# Editing a nanobody against a bacterial DUF6855 domain-containing protein

Target, a bacterial DUF6855 domain-containing protein: MIQKLYTPSKRKTFHFGFSLDDEFITITTEKGYEHQYLKRALEDLYLWLWEEKQGGWVFLGSTGEENTPQPETVEAWARAKENPIGGFYGITAGRKGRFSSYIPSILEFQGFAEIENKSQNIRMRALSA

Starting nanobody, numbered sequentially along the chain: EVQLVESGGGLVQAGGSLRLSCAASGFTFSLAGFYWYRQAPGKEREWVAAIGQDGTTLYADSVKGRFTISRDNSKNTVYLQMNSLKPEDTAVYYCNVKFKDSGGKWEDYWGQGTQVTVSS

Here is the predicted structure of the unmutated complex.
């Protein structure tokens, strides 16, 4: 399945799908650039938002691989040595960043998370009971 | 009116299996994500598994490898296949769905629950 979504900012679209071996999320941008992230990121991010952040709001902090994301953001977590895989969920050389430009929209599409875009600083939380 | 009706609970020996069902109506089933929760006596309700509108599944660590969530969009039904059951799985199991209302607020709907009892 290939699905078209908006980025959390709503300024751009992308397509996402899963690799045939079901191990990766493949992102294709409007300009045709491809990014890949470990599929386990969906579950790992959900559990972090739900269990560690208690369903609270977390800023996205989206930025490219070459830049340091703000602490305590989704982007920072997605590269942190303390996350479940010990590093970057992004696997495409030169395009390991911007995790938080795509993965949050996928969780929201799936019905697992909510994104709030009221200001310059976009944030998300796990949907919980 | 949104309705979720769980069924399939019962008494089973440790090591056994059960399949729970959650029949849903009153909304567009194929566009919704679904959750299973459980609550044991004297404990807080805990999340067990979830399935997204695209079929992506999520599991709590305590049930990984033993439980499988699935959906059949043609029957408007969500399932929880529970294998290798343990006494600590004893609980009332609840189906849950969440909707975003017209004002952009998330609301949830719950079933009445189905009792699962695992004897040692």
């Amino acid at each position: 399945m290939i699905q078209k979504l908006y980025t959390p900012s709503k300024r751009k679209t992308f397509h996402f799908g899963f690799s045939l071996d079901d191990e990766f999320i493949t992102i294709t941008t409007e300009k045709g650039y491809e990014h890949q992230y470990l599929k386990r990121a969906l579950e790992d991010l959900y559990l972090w938002l739900w269990e560690e952040k208690q369903g609270g709001w977390v800023f996205l902090g989206s930025t490219g691989e070459e830049n340091t994301p703000q602490p305590e953001t989704v982007e920072a977590w997605a590269r942190a040595k303390e996350n479940p895989i010990g590093g970057f969920y992004g696997i495409t050389a030169g395009r390991k960043g911007r995790f938080s430009s795509y993965i949050p929209s996928i969780l929201e599409f799936q019905g697992f998370a909510e994104i709030e875009n009221k200001s310059q600083n976009i944030r998300m939380r796990a949907l919980s009971a | 009116e949104v309705q979720l009706v769980e069924s399939g609970g019962g008494l089973v020996q440790a090591g056994g299996s059960l399949r729970l069902s959650c029949a849903a109506s009153g909304f567009t089933f194929s566009l919704a994500g679904f959750y299973w929760y459980r609550q044991a006596p004297g404990k807080e309700r805990e999340w067990v598994a979830a399935i997204g509108q695209d079929g992506t599944t999520l599991y709590a660590d305590s049930v990984k490898g033993r439980f499988t969530i699935s959906r059949d969009n043609s029957k408007n039904t969500v399932y929880l296949q529970m294998n290798s059951l343990k006494p600590e799985d004893t609980a009332v199991y609840y189906c849950n769905v969440k909707f975003k209302d017209s004002g952009g607020k998330w609301e949830d709907y719950w079933g009445q629950g189905t009792q699962v009892t695992v004897s040692s």

All structures and outcomes here were predicted by computation, and none was measured in an experiment.

## Round 1

The edit was tyrosine in place of Gln53, in the binder's CDR2. The glutamine lay against the target's Phe109 and hydrogen-bonded to its backbone, while its own backbone bonded to that of the target's Gln110.

The variant ranked far lower, and the starting sequence remained the working design. No reliable binding arrangement emerged. A rigid ring may have fitted poorly where a flexible polar chain had reached the target's backbone.

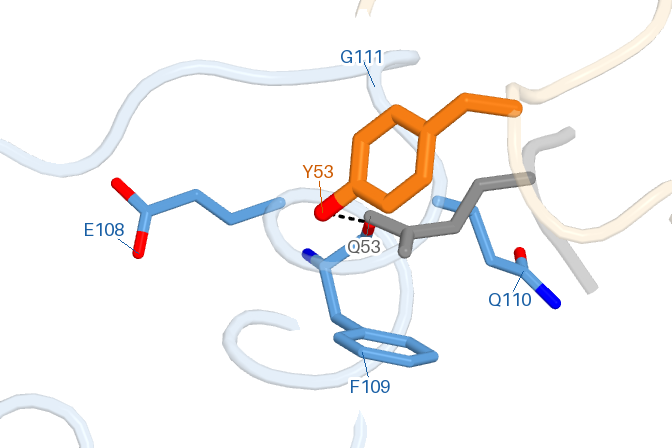
Tyrosine in place of Gln53 near target residues Glu108 to Gly111, with the old side chain gray, the new one orange and the target blue. Here and below, any dashes link polar atoms that lie close in one sampled model; some don't hold up in repeat predictions, and the text doesn't count them.

## Round 2

This round put leucine in place of Gln53 and valine in place of Asp108, a CDR3 residue that only grazed the target's Ala129.

The pair ranked far lower and was dropped. The nanobody's placement became uncertain. Leucine cannot make glutamine's side-chain hydrogen bond, a plausible cost, although the valine could also have contributed.

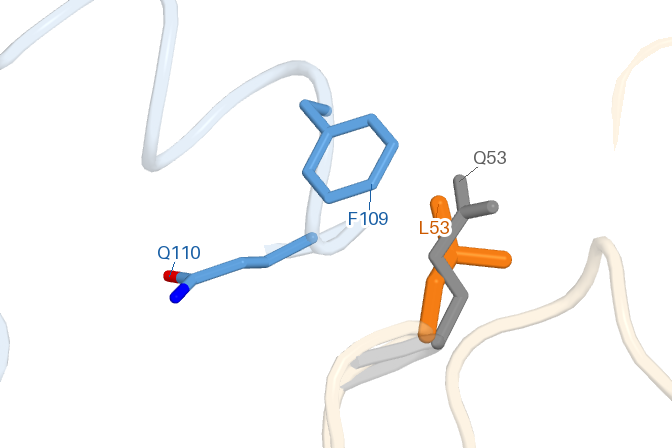
Leucine in place of Gln53, overlaid on the earlier pose, with the target's Phe109 and Gln110.

## Round 3

Phenylalanine went in place of Ala50, a CDR2 residue whose methyl group rested on the target's Phe112.

This ranked far below the working design, so alanine stayed. No dependable complex was predicted. Aromatic rings often pair well, but a gap already filled by a methyl group probably had no room for one.

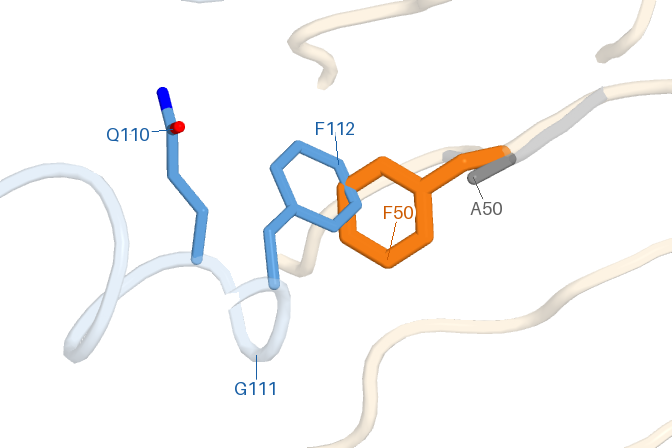
Phenylalanine in place of Ala50, overlaid on the earlier pose, with the target's Gln110, Gly111 and Phe112.

## Round 4

The edits were leucine in place of Gly52 and leucine in place of Lys98. The CDR2 glycine brushed the target's Gln110 and Phe112, and the CDR3 lysine lay along the target's Leu127 and Ser128.

Together they ranked far lower, and neither was kept. The binding position was unresolved. Added bulk at 52 or the loss of lysine's reach and charge could each have been responsible.

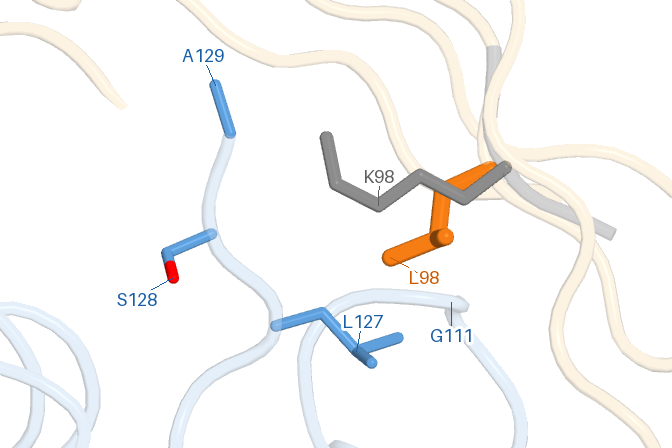
Leucine in place of Lys98, overlaid on the earlier pose, with the target's Gly111, Leu127, Ser128 and Ala129.

## Round 5

Aspartate in place of Gly52, next to the target's Gln110 and Phe112, came with asparagine in place of Gly104, a CDR3 residue without lasting target contact.

The result ranked far lower and was discarded. It had no trustworthy pose. Crowding at 52 seemed the likelier cause, though replacing either glycine could have restricted a loop's shape.

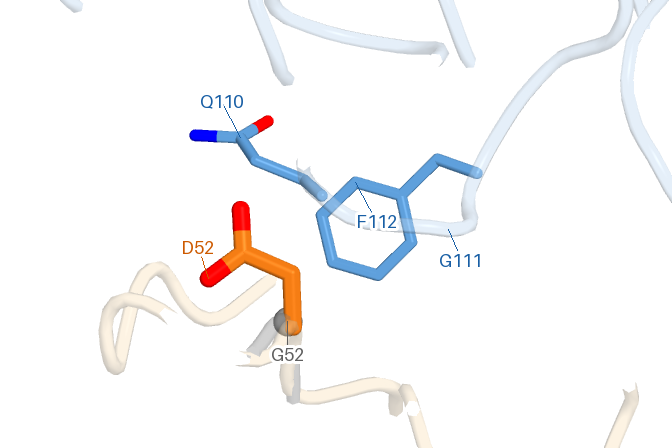
Aspartate in place of Gly52, overlaid on the earlier pose, with the target's Gln110, Gly111 and Phe112.

## Round 6

The binder received serine in place of Gly52 and aspartate in place of Tyr59. This CDR2 tyrosine hydrogen-bonded through its backbone to the target's Glu43.

Ranking far lower, the variant left the working design unchanged. It could not be placed with confidence. Even serine may have been too large at 52, or the aspartate may have repelled the target's acidic Glu43.

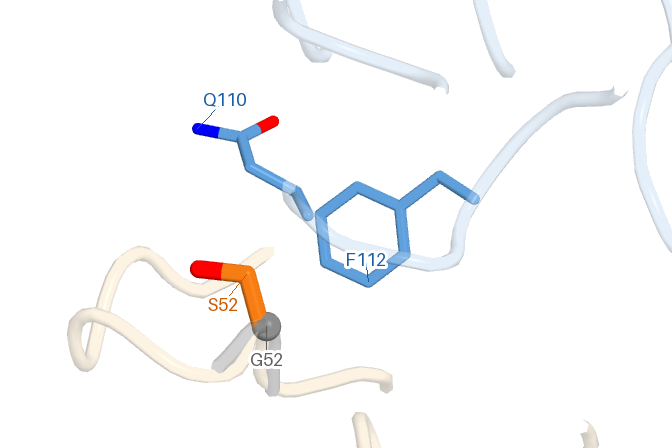
Serine in place of Gly52, overlaid on the earlier pose, with the target's Gln110 and Phe112.

## Round 7

Three CDR2 edits came together: phenylalanine in place of Gly52, tyrosine in place of Gln53 and asparagine in place of Thr56. The threonine hydrogen-bonded to the target's Gln110 and pressed against both it and Phe112.

The combination ranked far lower and was set aside. No convincing complex formed. Tyrosine at 53 had already done this alone, so little could be learned about the other edits.

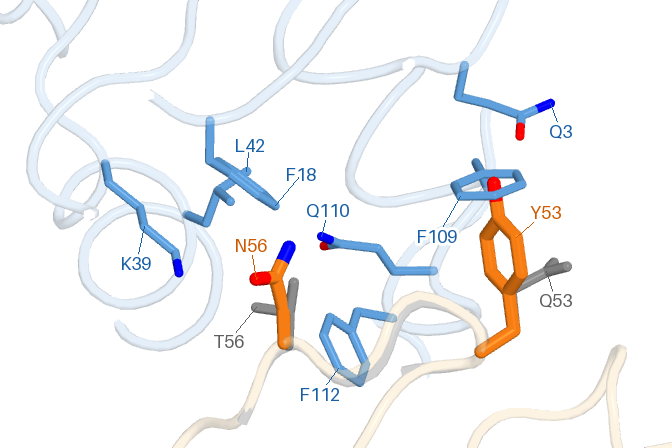
Asparagine in place of Thr56 and tyrosine in place of Gln53, overlaid on the earlier pose, with target residues including Phe109, Gln110 and Phe112.

## Round 8

The sole edit was valine in place of Thr56, the binder residue that bonded to the target's Gln110 and touched Phe112.

It ranked far lower, and threonine was retained. The predicted pose became unreliable. Valine has nearly threonine's shape but carries a methyl where threonine has a hydroxyl, which suggested that the hydrogen bond to Gln110 mattered.

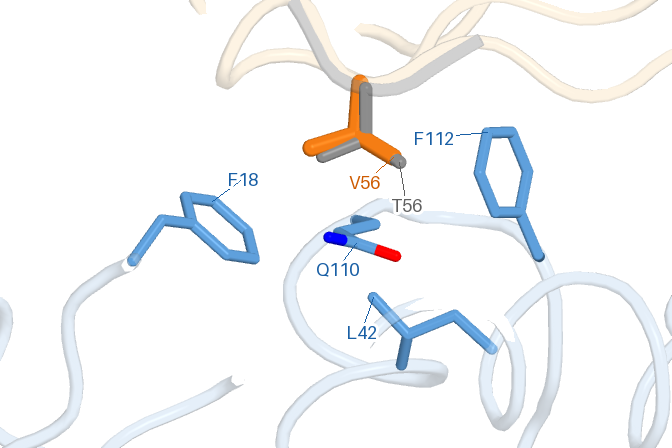
Valine in place of Thr56, with the target's Phe18, Leu42, Gln110 and Phe112.

## Round 9

Serine went in place of the binder's Asp108, which made only glancing contact with the target's Ala129.

This variant ranked higher and became the working design. The serine had no consistent contact with the target, so contacts did not explain the gain. Removing a negative charge near the end of the target chain may have helped.

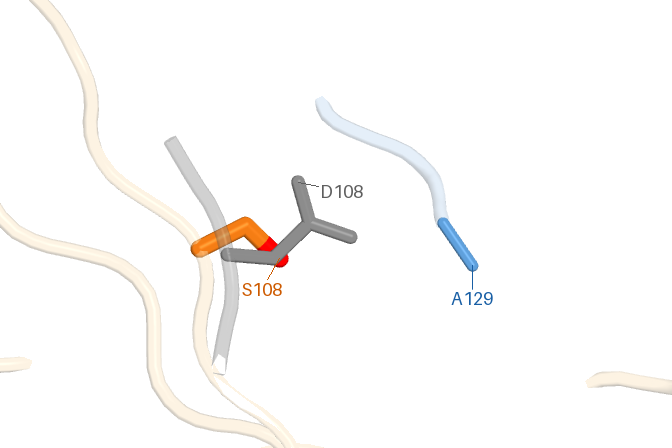
Serine in place of Asp108, with the target's Ala129.

## Round 10

The edit was tryptophan in place of Lys98, whose long chain ran against the target's Leu127 and Ser128.

The design ranked far lower, so lysine stayed. No well-defined binding mode remained. This single edit implicated position 98 directly: the site seemed to suit a slender, flexible chain with a charged tip better than a broad ring.

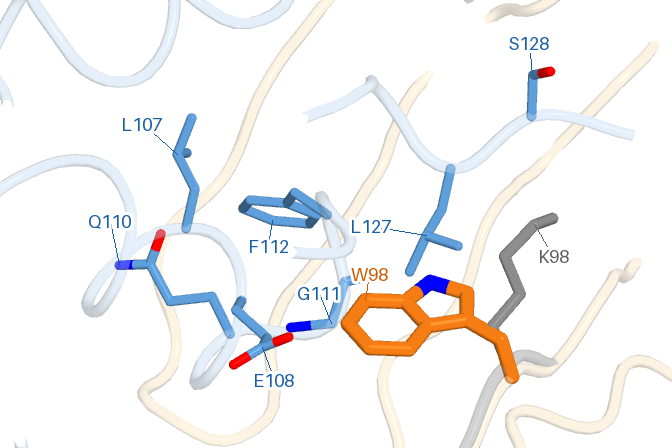
Tryptophan in place of Lys98, overlaid on the earlier pose, with target residues including Gly111, Leu127 and Ser128.

## Round 11

CDR2 received threonine in place of Ala50, serine in place of Leu58 and lysine in place of Tyr59. On the target, the alanine touched Phe112, the leucine nestled among Leu42, Glu43, Tyr46 and Phe112, and the tyrosine's backbone bonded to Glu43.

All three were dropped when the variant ranked far lower. Its placement was uncertain. Serine would have left a largely hydrophobic patch poorly covered, but no edit could be singled out.

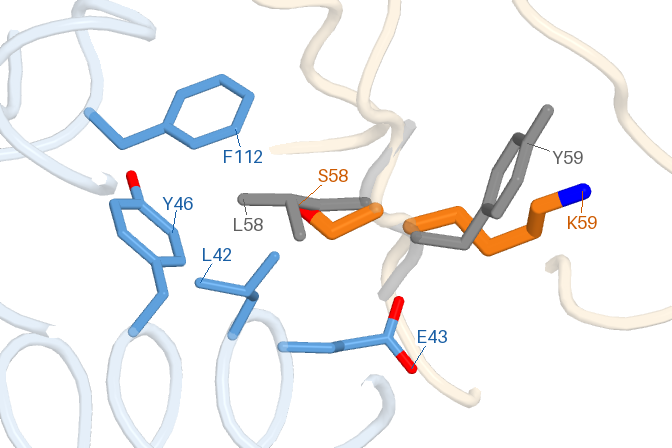
Serine in place of Leu58 and lysine in place of Tyr59, overlaid on the earlier pose, with the target's Leu42, Glu43, Tyr46 and Phe112.

## Round 12

Serine in place of Gln53, the binder's contact with the target's Phe109, was paired with asparagine in place of Thr57, a CDR2 residue that skimmed the target's Glu43.

The pair ranked far lower and went no further. The prediction did not settle on a credible complex. Serine is polar but was perhaps too short to cover Phe109, while the asparagine's share remained unknown.

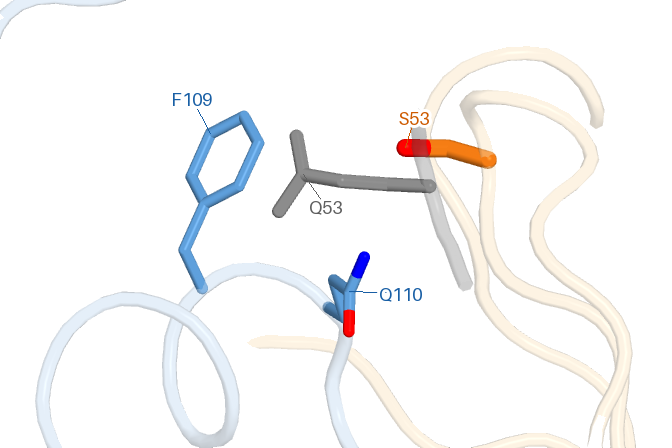
Serine in place of Gln53, with the target's Phe109 and Gln110.

## Round 13

Isoleucine in place of the binder's Gly52 was tried alone. The glycine made light contact with the target's Gln110 and Phe112.

This ranked far lower, and glycine remained. No reliable pose was found. Together with the earlier variants at 52, it suggested that the loop sat too close to the target for a side chain, or needed glycine's backbone freedom.

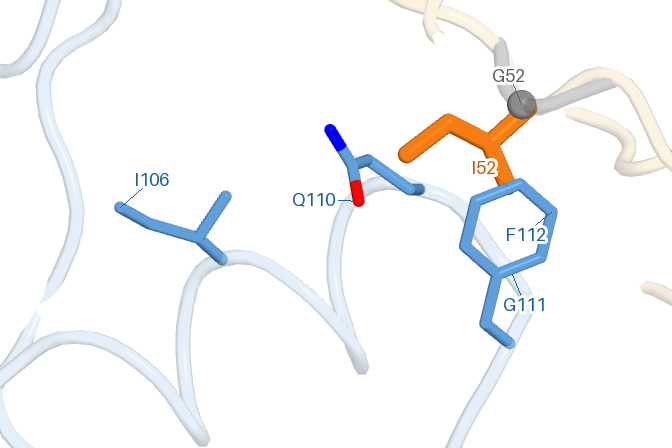
Isoleucine in place of Gly52, overlaid on the earlier pose, with the target's Ile106, Gln110, Gly111 and Phe112.

## Round 14

The edits were glutamate in place of Leu31, a CDR1 residue with no stable target contact, and arginine in place of Gln53, which lay on the target's Phe109 and bonded to its backbone.

The variant ranked higher, and both edits entered the working design. Arg53 rested against the target's Phe109 and Gln110 and kept the bond between its backbone and Gln110's, though the bond to Phe109 was not seen here. Glu31 stayed clear of the target.

Unlike tyrosine, leucine or serine, arginine shares glutamine's long, flexible chain and polar tip, which may explain why it fitted. The gain still belonged to the pair, since neither edit was tried alone.

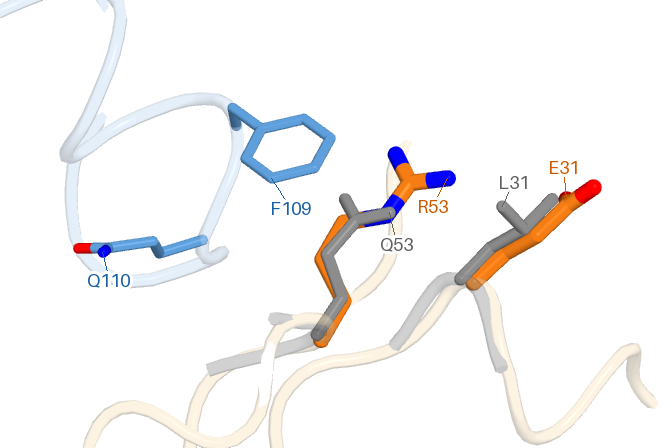
Arginine in place of Gln53 and glutamate in place of Leu31, with the target's Phe109 and Gln110.

## Round 15

This round combined alanine in place of Gly33, proline in place of Thr57 and phenylalanine in place of Tyr59. The CDR1 glycine grazed the target's Gln110, the threonine grazed the target's Glu43, and the tyrosine's backbone bonded to that glutamate.

The set ranked higher and was carried forward. Ala33 now sat against the target's Gly111, Pro57 still touched Glu43 lightly, and Phe59 preserved the backbone bond. The binder's unedited Lys98 also gained a hydrogen bond to the backbone of the target's Ser128. The added methyl may have filled a small gap and the proline may have steadied CDR2, but their effects could not be separated.

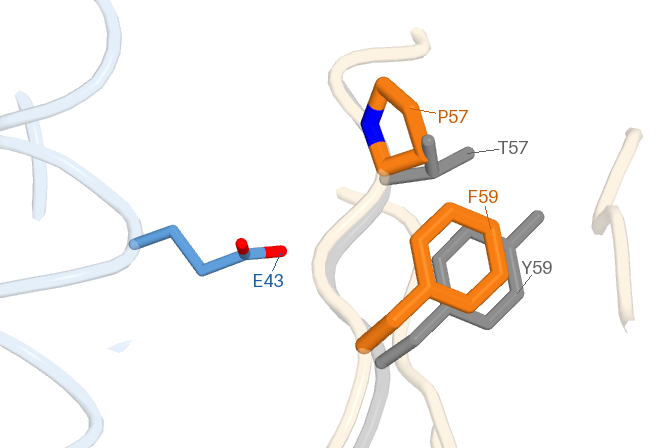
Phenylalanine in place of Tyr59 and proline in place of Thr57, with the target's Glu43.

## Round 16

Leucine in place of Thr56 came with arginine in place of Trp106. The threonine touched and hydrogen-bonded to the target's Gln110, while the CDR3 tryptophan covered the target's Gly111, Glu114 and Leu127.

The variant ranked far lower, and the working design stood. Leu56 contacted the target's Leu42, Gln110 and Phe112 but lacked the hydrogen bond. Arg106 formed salt bridges with the target's Glu108 and Glu114 and still touched Leu127, but lost Gly111. The new contacts apparently did not make up for the lost hydroxyl, the lost ring, or both. Exposed salt bridges often contribute little because water competes for the charges.

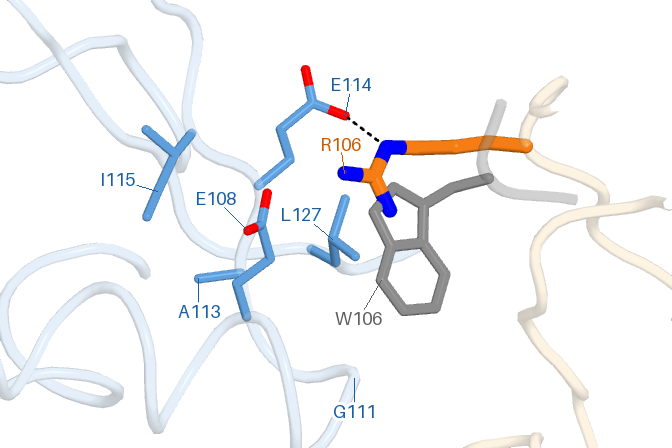
Arginine in place of Trp106, with target residues including Glu108, Gly111, Glu114 and Leu127.

## Round 17

The binder took tyrosine in place of Thr56, the partner of the target's Gln110, and valine in place of Lys100, a CDR3 residue in slight contact with the target's Glu108.

These edits ranked far lower and were not adopted. The complex was poorly defined. Tyrosine's hydroxyl sits much farther out than threonine's and probably could not make the same bond, though losing a positive charge near Glu108 may also have mattered.

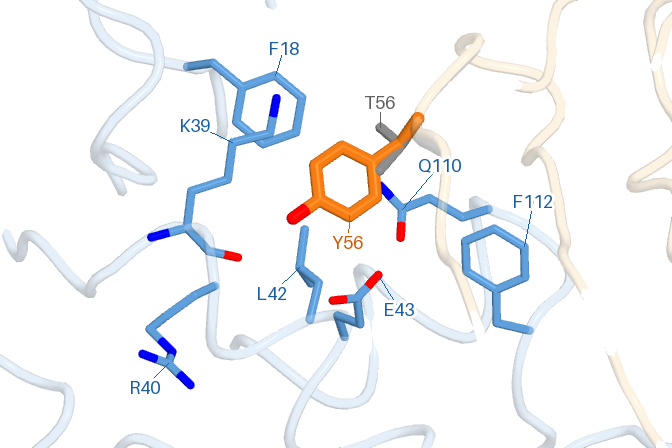
Tyrosine in place of Thr56, overlaid on the earlier pose, with target residues including Leu42, Glu43, Gln110 and Phe112.

## Round 18

Lysine in place of Gly52, beside the target's Gln110 and Phe112, was combined with glutamine in place of Lys98, which lay on the target's Leu127 and Ser128 and bonded to the serine's backbone.

The pair ranked far lower, and both original residues stayed. No dependable pose emerged. Crowding at 52 could have sufficed, so glutamine's suitability at 98 remained open.

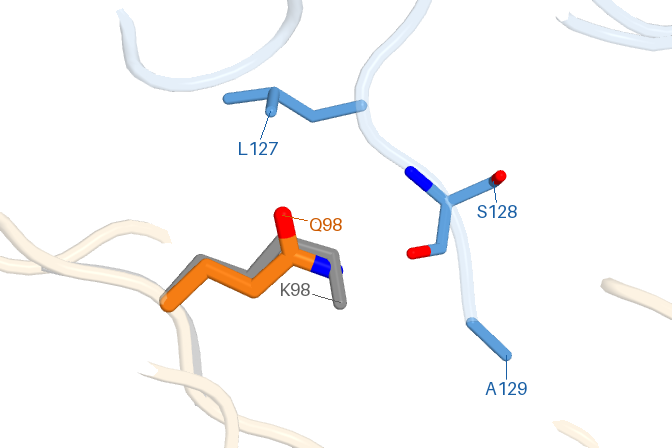
Glutamine in place of Lys98, overlaid on the earlier pose, with the target's Leu127, Ser128 and Ala129.

## The final design

The best design overall came from round 15: EVQLVESGGGLVQAGGSLRLSCAASGFTFSEAAFYWYRQAPGKEREWVAAIGRDGTPLFADSVKGRFTISRDNSKNTVYLQMNSLKPEDTAVYYCNVKFKDSGGKWESYWGQGTQVTVSS

It carried Glu31, Ala33, Arg53, Pro57, Phe59 and Ser108, ranked far higher than the start, and had a confidently predicted interface. In this complex, Arg53 also hydrogen-bonded to the backbone of the target's Phe109.

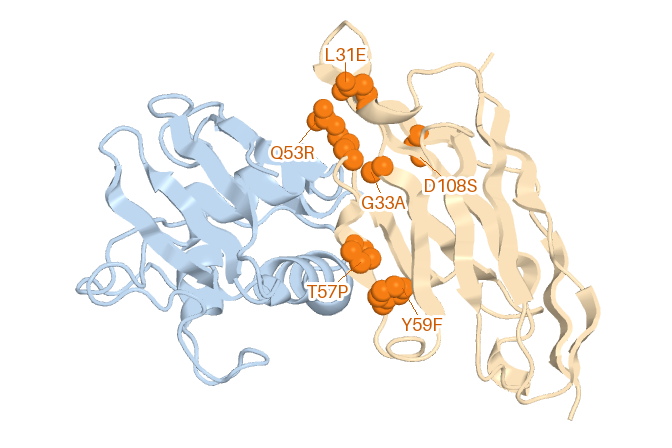
The final complex, with the target pale blue, the binder pale orange and side chains that differ from the start shown as orange spheres.

## What the predictions favor for this target

The target's stretch from Phe109 to Phe112 was central. Against it, the predictions favored a long, flexible, polar side chain at binder position 53, glycine at 52, small residues at 33 and 50, and threonine's hydroxyl at 56. The binder's Asp54 and Tyr35, never edited, added hydrogen bonds to Gln110 and the Gly111 backbone, respectively.

Along the target helix bearing Glu43, Tyr46 and Leu47, the binder's Leu58 and framework Trp47 supplied hydrophobic cover. Glu43 formed a salt bridge with the binder's Lys64 and a hydrogen bond with the backbone at 59, where either tyrosine or phenylalanine fitted.

Near the end of the target chain, the favored design kept Lys98 and Trp106 against the target's Leu127, with framework Tyr37 and Trp110 on the target's Ala129. Serine was preferred to aspartate at binder position 108.

The predictions argued most directly against rings at binder positions 50, 53 and 98, bulk at 52, and removal of the hydroxyl at 56. They favored modest edits that preserved the close fit and hydrogen bonds around the target's Gln110.